# Designing a minibinder against AlkB

Target, the bacterial alpha-ketoglutarate-dependent dioxygenase AlkB: MSRVRRLHLSDGAWVDHRSHWLSGHQVLFRQLADGLDWRQASRRMYDRVVDVPRLIARVPDDDRAPPVIAAMATVLSHHYGRPLFQVSANWYRDGRDSVAPHGDRVPHRADTLIAIVSLGHPRRLILRPVRRRVSTAPTSHAFDLGLGDLLVMGGTCQETWEHGVPKAAAAGPRISVIFRQGLPD

Starting binder, 88 residues: EDEDEDEDEDEFEERLDRLLDEAEEKDEGGDDDDDSETYFRLRFERKNDDNIFYLEDDSDLPREEAKALMRDLGKTGNFKVYVVRARR

Predicted structure:
Amino acid sequence: MSRVRRLHLSDGAWVDHRSHWLSGHQVLFRQLADGLDWRQASRRMYDRVVDVPRLIARVPDDDRAPPVIAAMATVLSHHYGRPLFQVSANWYRDGRDSVAPHGDRVPHRADTLIAIVSLGHPRRLILRPVRRRVSTAPTSHAFDLGLGDLLVMGGTCQETWEHGVPKAAAAGPRISVIFRQGLPD
Amino acid sequence: EDEDEDEDEDEFEERLDRLLDEAEEKDEGGDDDDDSETYFRLRFERKNDDNIFYLEDDSDLPREEAKALMRDLGKTGNFKVYVVRARR
Repeated sequence: MSRVRRLHLSDGAWVDHRSHWLSGHQVLFRQLADGLDWRQASRRMYDRVVDVPRLIARVPDDDRAPPVIAAMATVLSHHYGRPLFQVSANWYRDGRDSVAPHGDRVPHRADTLIAIVSLGHPRRLILRPVRRRVSTAPTSHAFDLGLGDLLVMGGTCQETWEHGVPKAAAAGPRISVIFRQGLPD
Repeated sequence: EDEDEDEDEDEFEERLDRLLDEAEEKDEGGDDDDDSETYFRLRFERKNDDNIFYLEDDSDLPREEAKALMRDLGKTGNFKVYVVRARR
């Protein structure tokens, strides 16, 4: 983890990025694709309900999940000094699946940390500031994430920046495994 | 099944210390000068069913932090530890 490249963003946000952090990612992809309880959510948009364009699943914290998930959570928790054992997954089946720019904000937590391990076909993750003011500084960053890559967003990133995975003209399937802290008691 | 898997906490801690000591013995710098400090890196490996997962942890950990990580990783699978020497 000390060798991951840290990109410092504005307002005390940062991103750690490590290509090829997990080997064996193709096997893990198949295990999760076959083993998780995948669902598609819906949301209200004006006067209609639309399907969210991706599948989501909770990753169990017991022997129903591949043991490498717990190993990843353990390593990340030790490195970042906080428990990252709430694990979920997103499945982008092809280039039509996406997630719009957003922040994973938790009320009363200014330093929410999110770790993402990406499996399968690389997809672009875009980071941009939540508020776009006229500035001399460039504002957007892009990461192509797949094939066992790790991205960790920390500091104020979930408050001051937003991230998304845009639609792509052609893309194979990708699973993101997302490690989060539990909610504060 | 392995009949000797019921080790107590002291025996488990001694096993972790042996793994760290063995890693130090394998390091070519076993005759270090007094100025160097020993650190450890861990690599998670899972070798069941012909599928191997490798998880690279590039953190250079002091001995006690390496033991803490090894203690928790031992619940999830096998690991390999390396010695890294650094000067202060």

The target site includes the N-terminus (Met1 to Val4), a stretch from Arg18 to Gln31, and a largely helical face from Pro66 to His79. All structures and binding outcomes here are computed, not measured.

Each trial is compared with the baseline, the best design so far, and its substitutions carry forward only if predicted affinity improves. Because they come in groups, explanations are inferences.

## The binder's strands and central loop

Q: Trial 1 makes R46N+D57E+S59T. Binder strand residue Arg46 rests on target Pro67. In the loop, Asp57 contacts target Val75, and Ser59 hydrogen-bonds to target His79 and the Met1 backbone. What follows?

A: The set is expected to reduce affinity. Asn46 has no stable partner, Glu57 only grazes target His79, and Thr59 keeps His79 but loses Met1. Binder Leu55 also leaves target Val75, so weaker nonpolar packing may contribute.

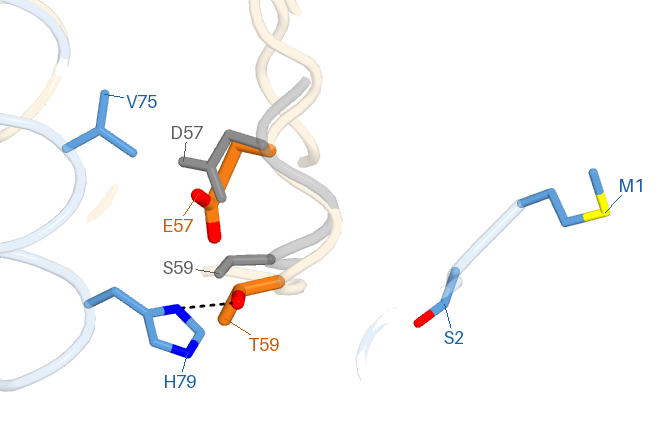
D57E and S59T near target Met1, Val75 and His79, with old side chains gray, new ones orange and target residues blue. Only one of the repeated predictions is pictured each time, with dashes for its possible hydrogen bonds; the text follows the consensus of the predictions, so the two can differ.

Q: Trial 2 makes F44Y+F53I+D57L+A68R. On the binder's strands, Phe44 contacts target Val68 and Ala71, while Phe53 covers Gly24, Val27, Leu28 and Val68. Binder Asp57 meets target Val75, and helical Ala68 grazes target His78. How does affinity respond?

A: It is expected to stay about level. Tyr44 keeps target Ala71, Ile53 keeps Val27 and Val68, and Leu57 keeps Val75. Arg68 now leans on target His78, perhaps offsetting thinner packing elsewhere.

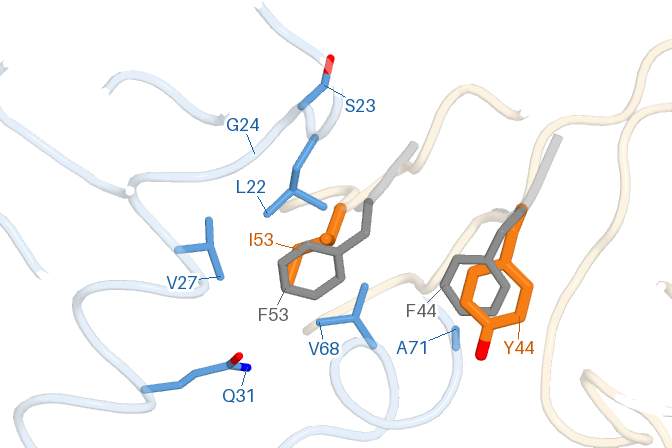
F53I and F44Y beside target Val27, Val68 and Ala71.

Q: Trial 3 makes R41E+F53Y+D57V. Binder strand residue Arg41 lies near the like-charged target Arg3, Phe53 covers the target's Val27 patch, and Asp57 touches its Val75. What is the result?

A: A reduction in affinity is expected. Glu41 finds no lasting partner despite the charge reversal. Tyr53 hydrogen-bonds to target Gln31 but loses Gly24, and Val57 stays on Val75. Binder Ser59 loses its bond to target His79, which may be part of the cost.

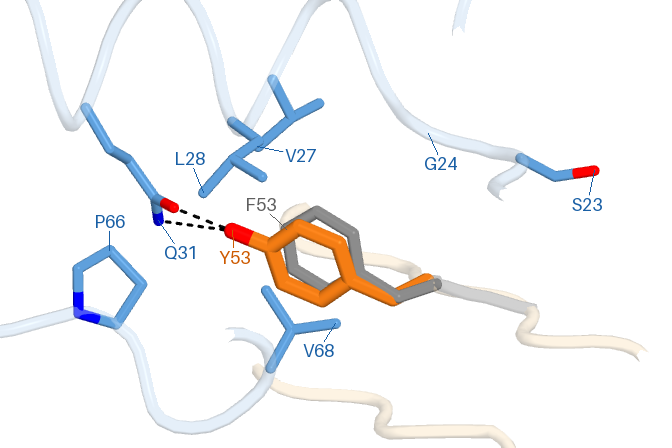
F53Y among target Val27, Leu28, Gln31 and Val68.

Q: Trial 4 makes R46Y+N51F+L55F. Binder strand residues Arg46 and Asn51 contact target Pro67 and Val27, respectively, and loop residue Leu55 sits against target Trp21, Met72 and Val75. What do three aromatic rings do?

A: They are expected to leave affinity essentially unchanged. Tyr46 and Phe51 keep the same partners, while Phe55 adds target Leu22, Val68 and Ala71. Binder Glu56 loses its backbone bond to target Trp21, possibly cancelling the extra packing.

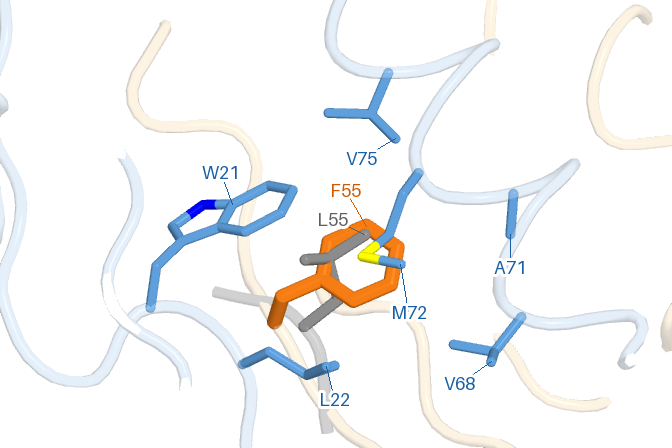
L55F among target Trp21, Leu22, Met72 and Val75.

## The binder's second helix and nearby sites

Q: Trial 5 makes R41E+I52S+F53Y+L69Y. Binder Arg41 neighbors target Arg3, strand residue Ile52 brushes target Ser23 and Gly24, and Phe53 covers the Val27 patch. The binder's helical Leu69 lies against target Thr74, Val75 and His78. What happens?

A: Affinity is expected to fall sharply, and no reliable binding pose emerges. R41E and F53Y still allowed a pose in trial 3, so suspicion falls on the added substitutions or the combination.

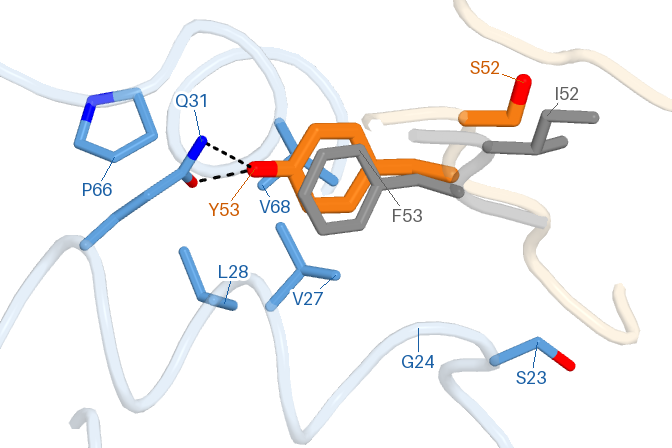
F53Y and I52S near target Ser23, Gly24 and Val27.

Q: Trial 6 makes R41H+D58H+A68M+L69Y. Binder Arg41 is near target Arg3. Loop residue Asp58 forms a salt bridge with target Arg18, bonds to Ser2 and contacts Arg3. Binder Ala68 grazes target His78, and Leu69 meets Thr74, Val75 and His78. How does this fare?

A: It is expected to reduce affinity greatly, leaving the placement uncertain. His58 lacks the negative charge for the salt bridge, and Tyr69, shared with trial 5, may crowd the target helix.

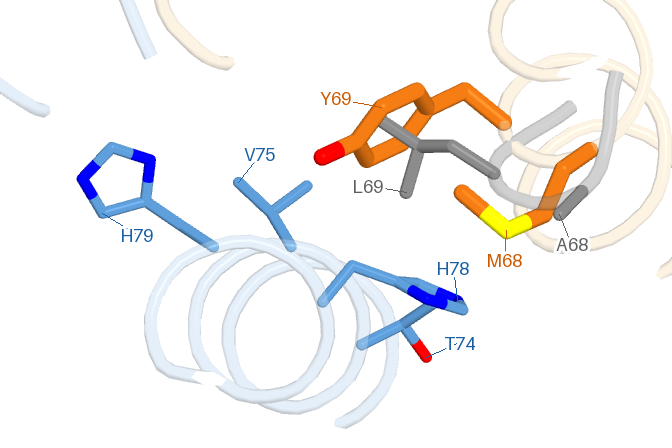
L69Y and A68M facing target Thr74, Val75 and His78.

Q: Trial 7 makes E56D+A68G+L69K. Binder loop residue Glu56 pairs backbones with target Trp21, while Ala68 and Leu69 face the target helix around His78. What is the effect?

A: A large loss of affinity is expected, with no dependable pose. Glycine may destabilize the binder helix, and lysine puts a charge where leucine met target Val75.

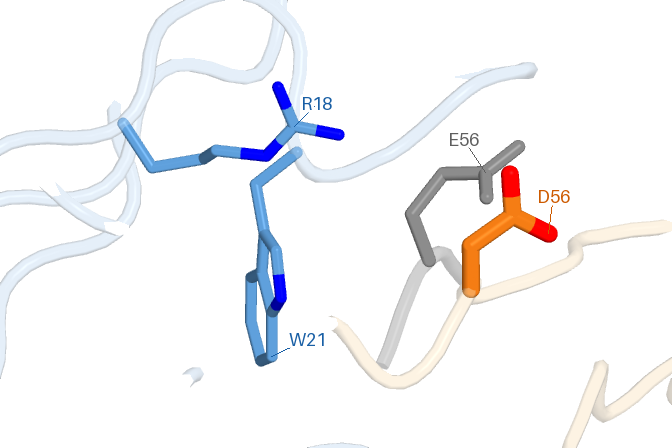
E56D near target Arg18 and Trp21, with the variant laid onto the earlier design's pose.

Q: Trial 8 makes F44V+D57M+D72Q. Binder Phe44 contacts target Val68 and Ala71, Asp57 touches target Val75, and helical Asp72 hydrogen-bonds to target His78. Which way does affinity move?

A: These substitutions are expected to reduce it. Val44 only skims target Val75, Met57 stays on Val75, and Gln72 trades the His78 bond for contact with Thr74. Binder Glu56 gains a salt bridge to target Arg18 but loses its Trp21 backbone bond. The lost ring and hydrogen bonds may outweigh the gains.

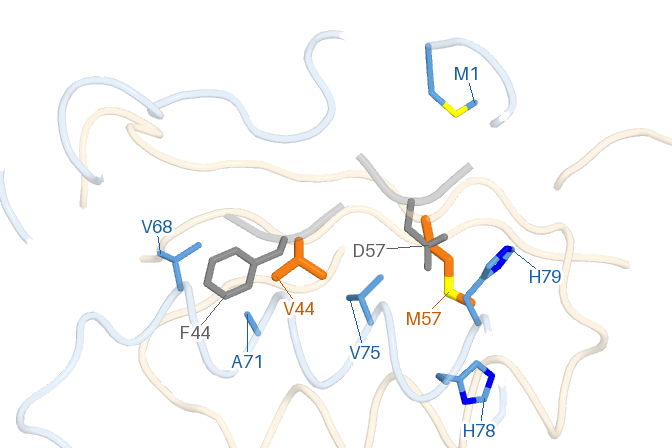
D57M and F44V near target Val68, Ala71 and Val75.

Q: Trial 9 makes E56F+A68E+D72S+L73W. Binder Glu56 pairs with target Trp21. On the binder helix, Ala68 grazes target His78, Asp72 bonds to it, and Leu73 meets target Ala71 and Thr74. What comes of this?

A: Affinity is expected to drop steeply, and the binder cannot be placed with confidence. Serine may not reach target His78, and tryptophan may be too large between the helices.

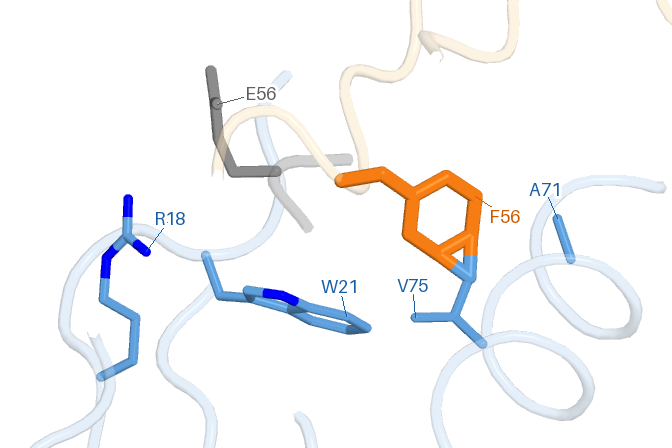
E56F with target Arg18, Trp21, Ala71 and Val75.

## The edge beside target Trp21 and Ser23

Q: Trial 10 makes F53V+Y54T+L73F. Binder Phe53 covers the target's Val27 patch, loop residue Tyr54 touches and pairs backbones with target Ser23, and Leu73 contacts target Ala71 and Thr74. What is predicted?

A: The trio is expected to reduce affinity severely, with no trustworthy pose. Isoleucine was tolerated at binder position 53 in trial 2, but valine may be too small. As in trial 9, a ring at 73 may fit poorly.

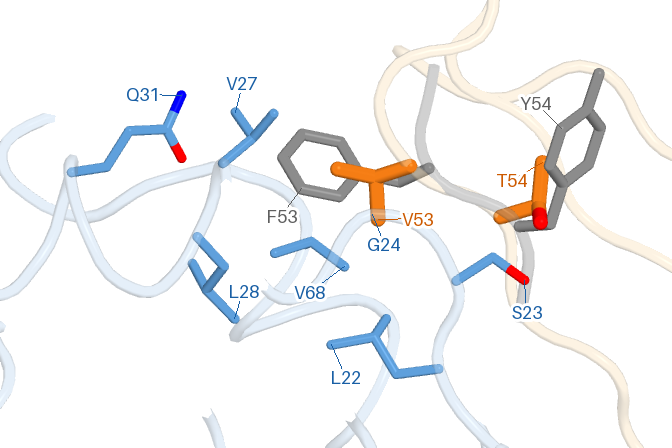
F53V and Y54T near target Ser23, Val27 and Val68.

Q: Trial 11 makes Y54N+E56K+L69G. Binder Tyr54 and Glu56 pair backbones with target Ser23 and Trp21, and Leu69 rests on target Thr74, Val75 and His78. What changes?

A: Lower affinity is expected. Both backbone bonds survive and Lys56 leans on target Trp21, but Asn54 loses the packing on Ser23 and Gly69 hardly reaches the target helix. Reduced packing is a plausible cause.

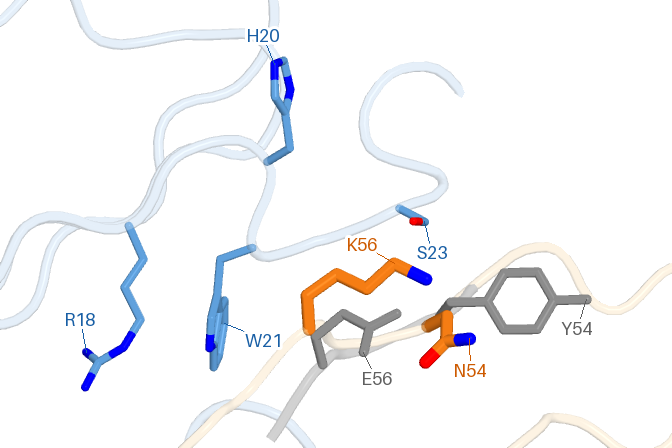
E56K and Y54N alongside target Arg18, Trp21 and Ser23.

Q: Trial 12 makes R46V+L55I+R87Y. Binder Arg46 touches target Pro67, and Leu55 contacts target Trp21, Met72 and Val75. Arg87, in the binder's tail, has no regular partner. How does this compare?

A: It is expected to enhance affinity and becomes the baseline. Val46 shifts to target Val68, Ile55 adds Val68 and Ala71 to leucine's partners, and Tyr87 stays unengaged. Branched nonpolar side chains may suit this hydrophobic face, and unlike in trial 4, the backbone bond to target Trp21 persists.

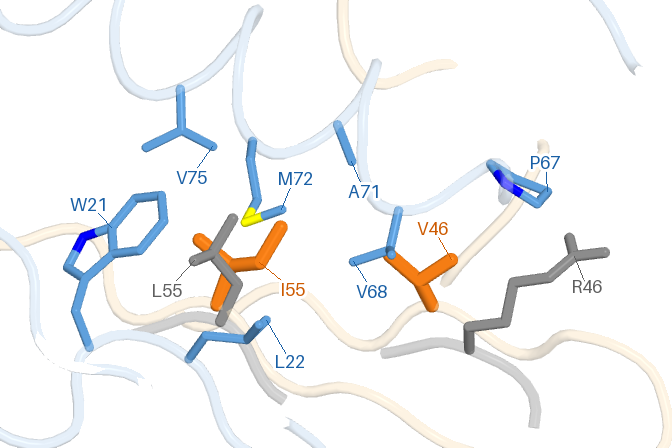
L55I and R46V near target Trp21, Val68, Met72 and Val75.

## The rim at target Gln31 and the N-terminus

Q: Trial 13 makes N48D+E56I+D57V+G77M. Binder strand residue Asn48 touches target Pro67. Glu56 now contacts target Arg18 and Trp21, still bonding to the latter, and Asp57 meets target Val75. Binder loop residue Gly77 has no stable contact. What results?

A: The set is expected to enhance affinity greatly and becomes the baseline. Asp48 adds a hydrogen bond to target Gln31, Ile56 keeps glutamate's contacts, Val57 retains Val75 and adds a backbone bond to Arg3, and Met77 grazes Ala71. Branched residues may steady the extended loop, though V57 alone cannot be credited: it also appeared in trial 3.

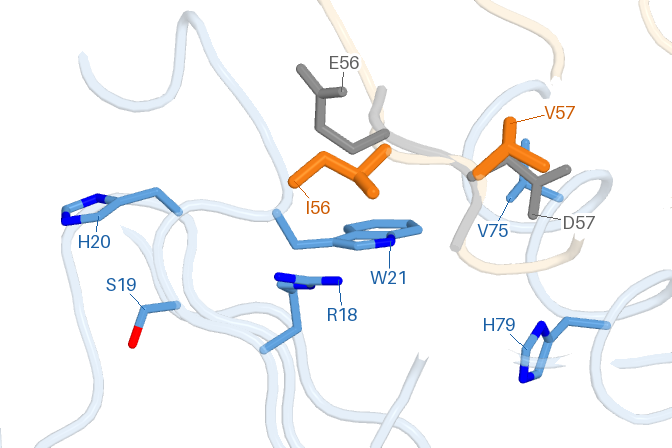
E56I and D57V near target Arg18, Trp21 and Val75.

Q: Trial 14 makes L42V+D48Y+N78G. Binder Asp48 bonds to target Gln31 and touches Pro67, while strand residue Leu42 and loop residue Asn78 have no consistent partners. What is the outcome?

A: Affinity is expected to decline markedly. Tyr48 keeps both partners and adds target Pro66 and Val68, while Val42 and Gly78 remain unengaged. Binder Tyr39, Arg41 and Val57 lose contacts with target Met1 or Arg3, which may matter more.

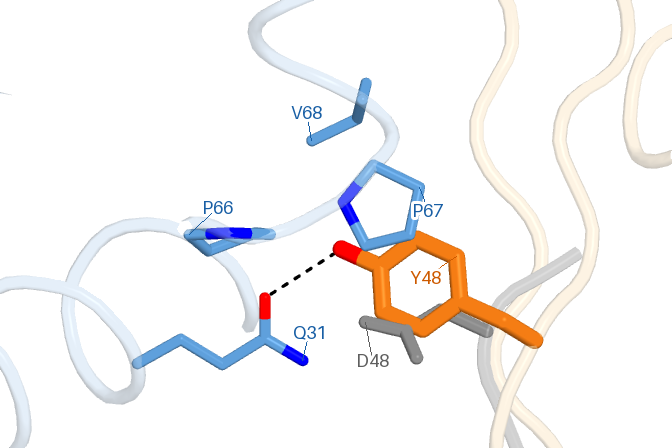
D48Y beside target Gln31, Pro66, Pro67 and Val68.

Q: Trial 15 makes D60N+D72I+A86T+R88F. Binder loop residue Asp60 forms a salt bridge with target Arg3 and pairs backbones with Met1. Binder Asp72 bonds to target His78, strand residue Ala86 brushes target Met1, and terminal Arg88 has no steady partner. What follows?

A: This is expected to reduce affinity substantially. Asn60, Thr86 and Phe88 make no lasting contacts, and Ile72 touches target His78 without a hydrogen bond. Losing both acids probably loosens these polar anchors.

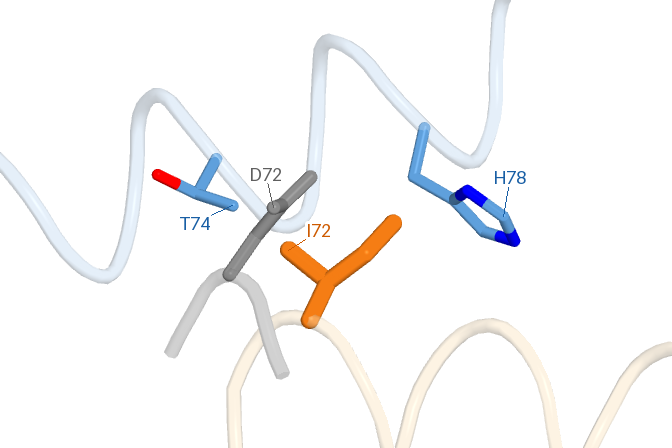
D72I next to target Thr74 and His78.

## What the target wants

The best design is that of trial 13. It carries R46V+N48D+L55I+E56I+D57V+G77M+R87Y and is expected to bind far more tightly than the start, with a confidently modelled interface.

Final binder: EDEDEDEDEDEFEERLDRLLDEAEEKDEGGDDDDDSETYFRLRFEVKDDDNIFYIIVDSDLPREEAKALMRDLGKTMNFKVYVVRAYR

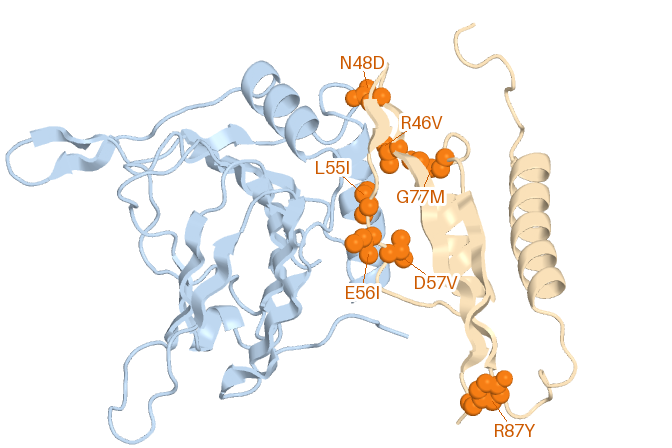
The final complex, with the target pale blue, the binder pale orange and side chains that differ from the start as orange spheres.

The predictions favor a nonpolar core. Binder Phe53 covers target Val27, Leu28 and Val68, with Val46 alongside, while Phe44, Ile55 and Val57 gather around target Val75. Binder Leu69 and Leu73 lie against the target helix near Thr74, and Tyr54 and Ile56 pair backbones with target Ser23 and Trp21.

At the rim, they favor polar partners: binder Asp58 and Asp60 for target Arg18 and Arg3, Asp48 for Gln31, Ser59 for His79, and Asp72 for His78.

They disfavor combinations that remove those acids, shrink binder position 44 or 53 to valine, replace Leu69, or put rings at 73. Extra contacts alone need not raise predicted affinity, especially when the hold on the target's N-terminus slips.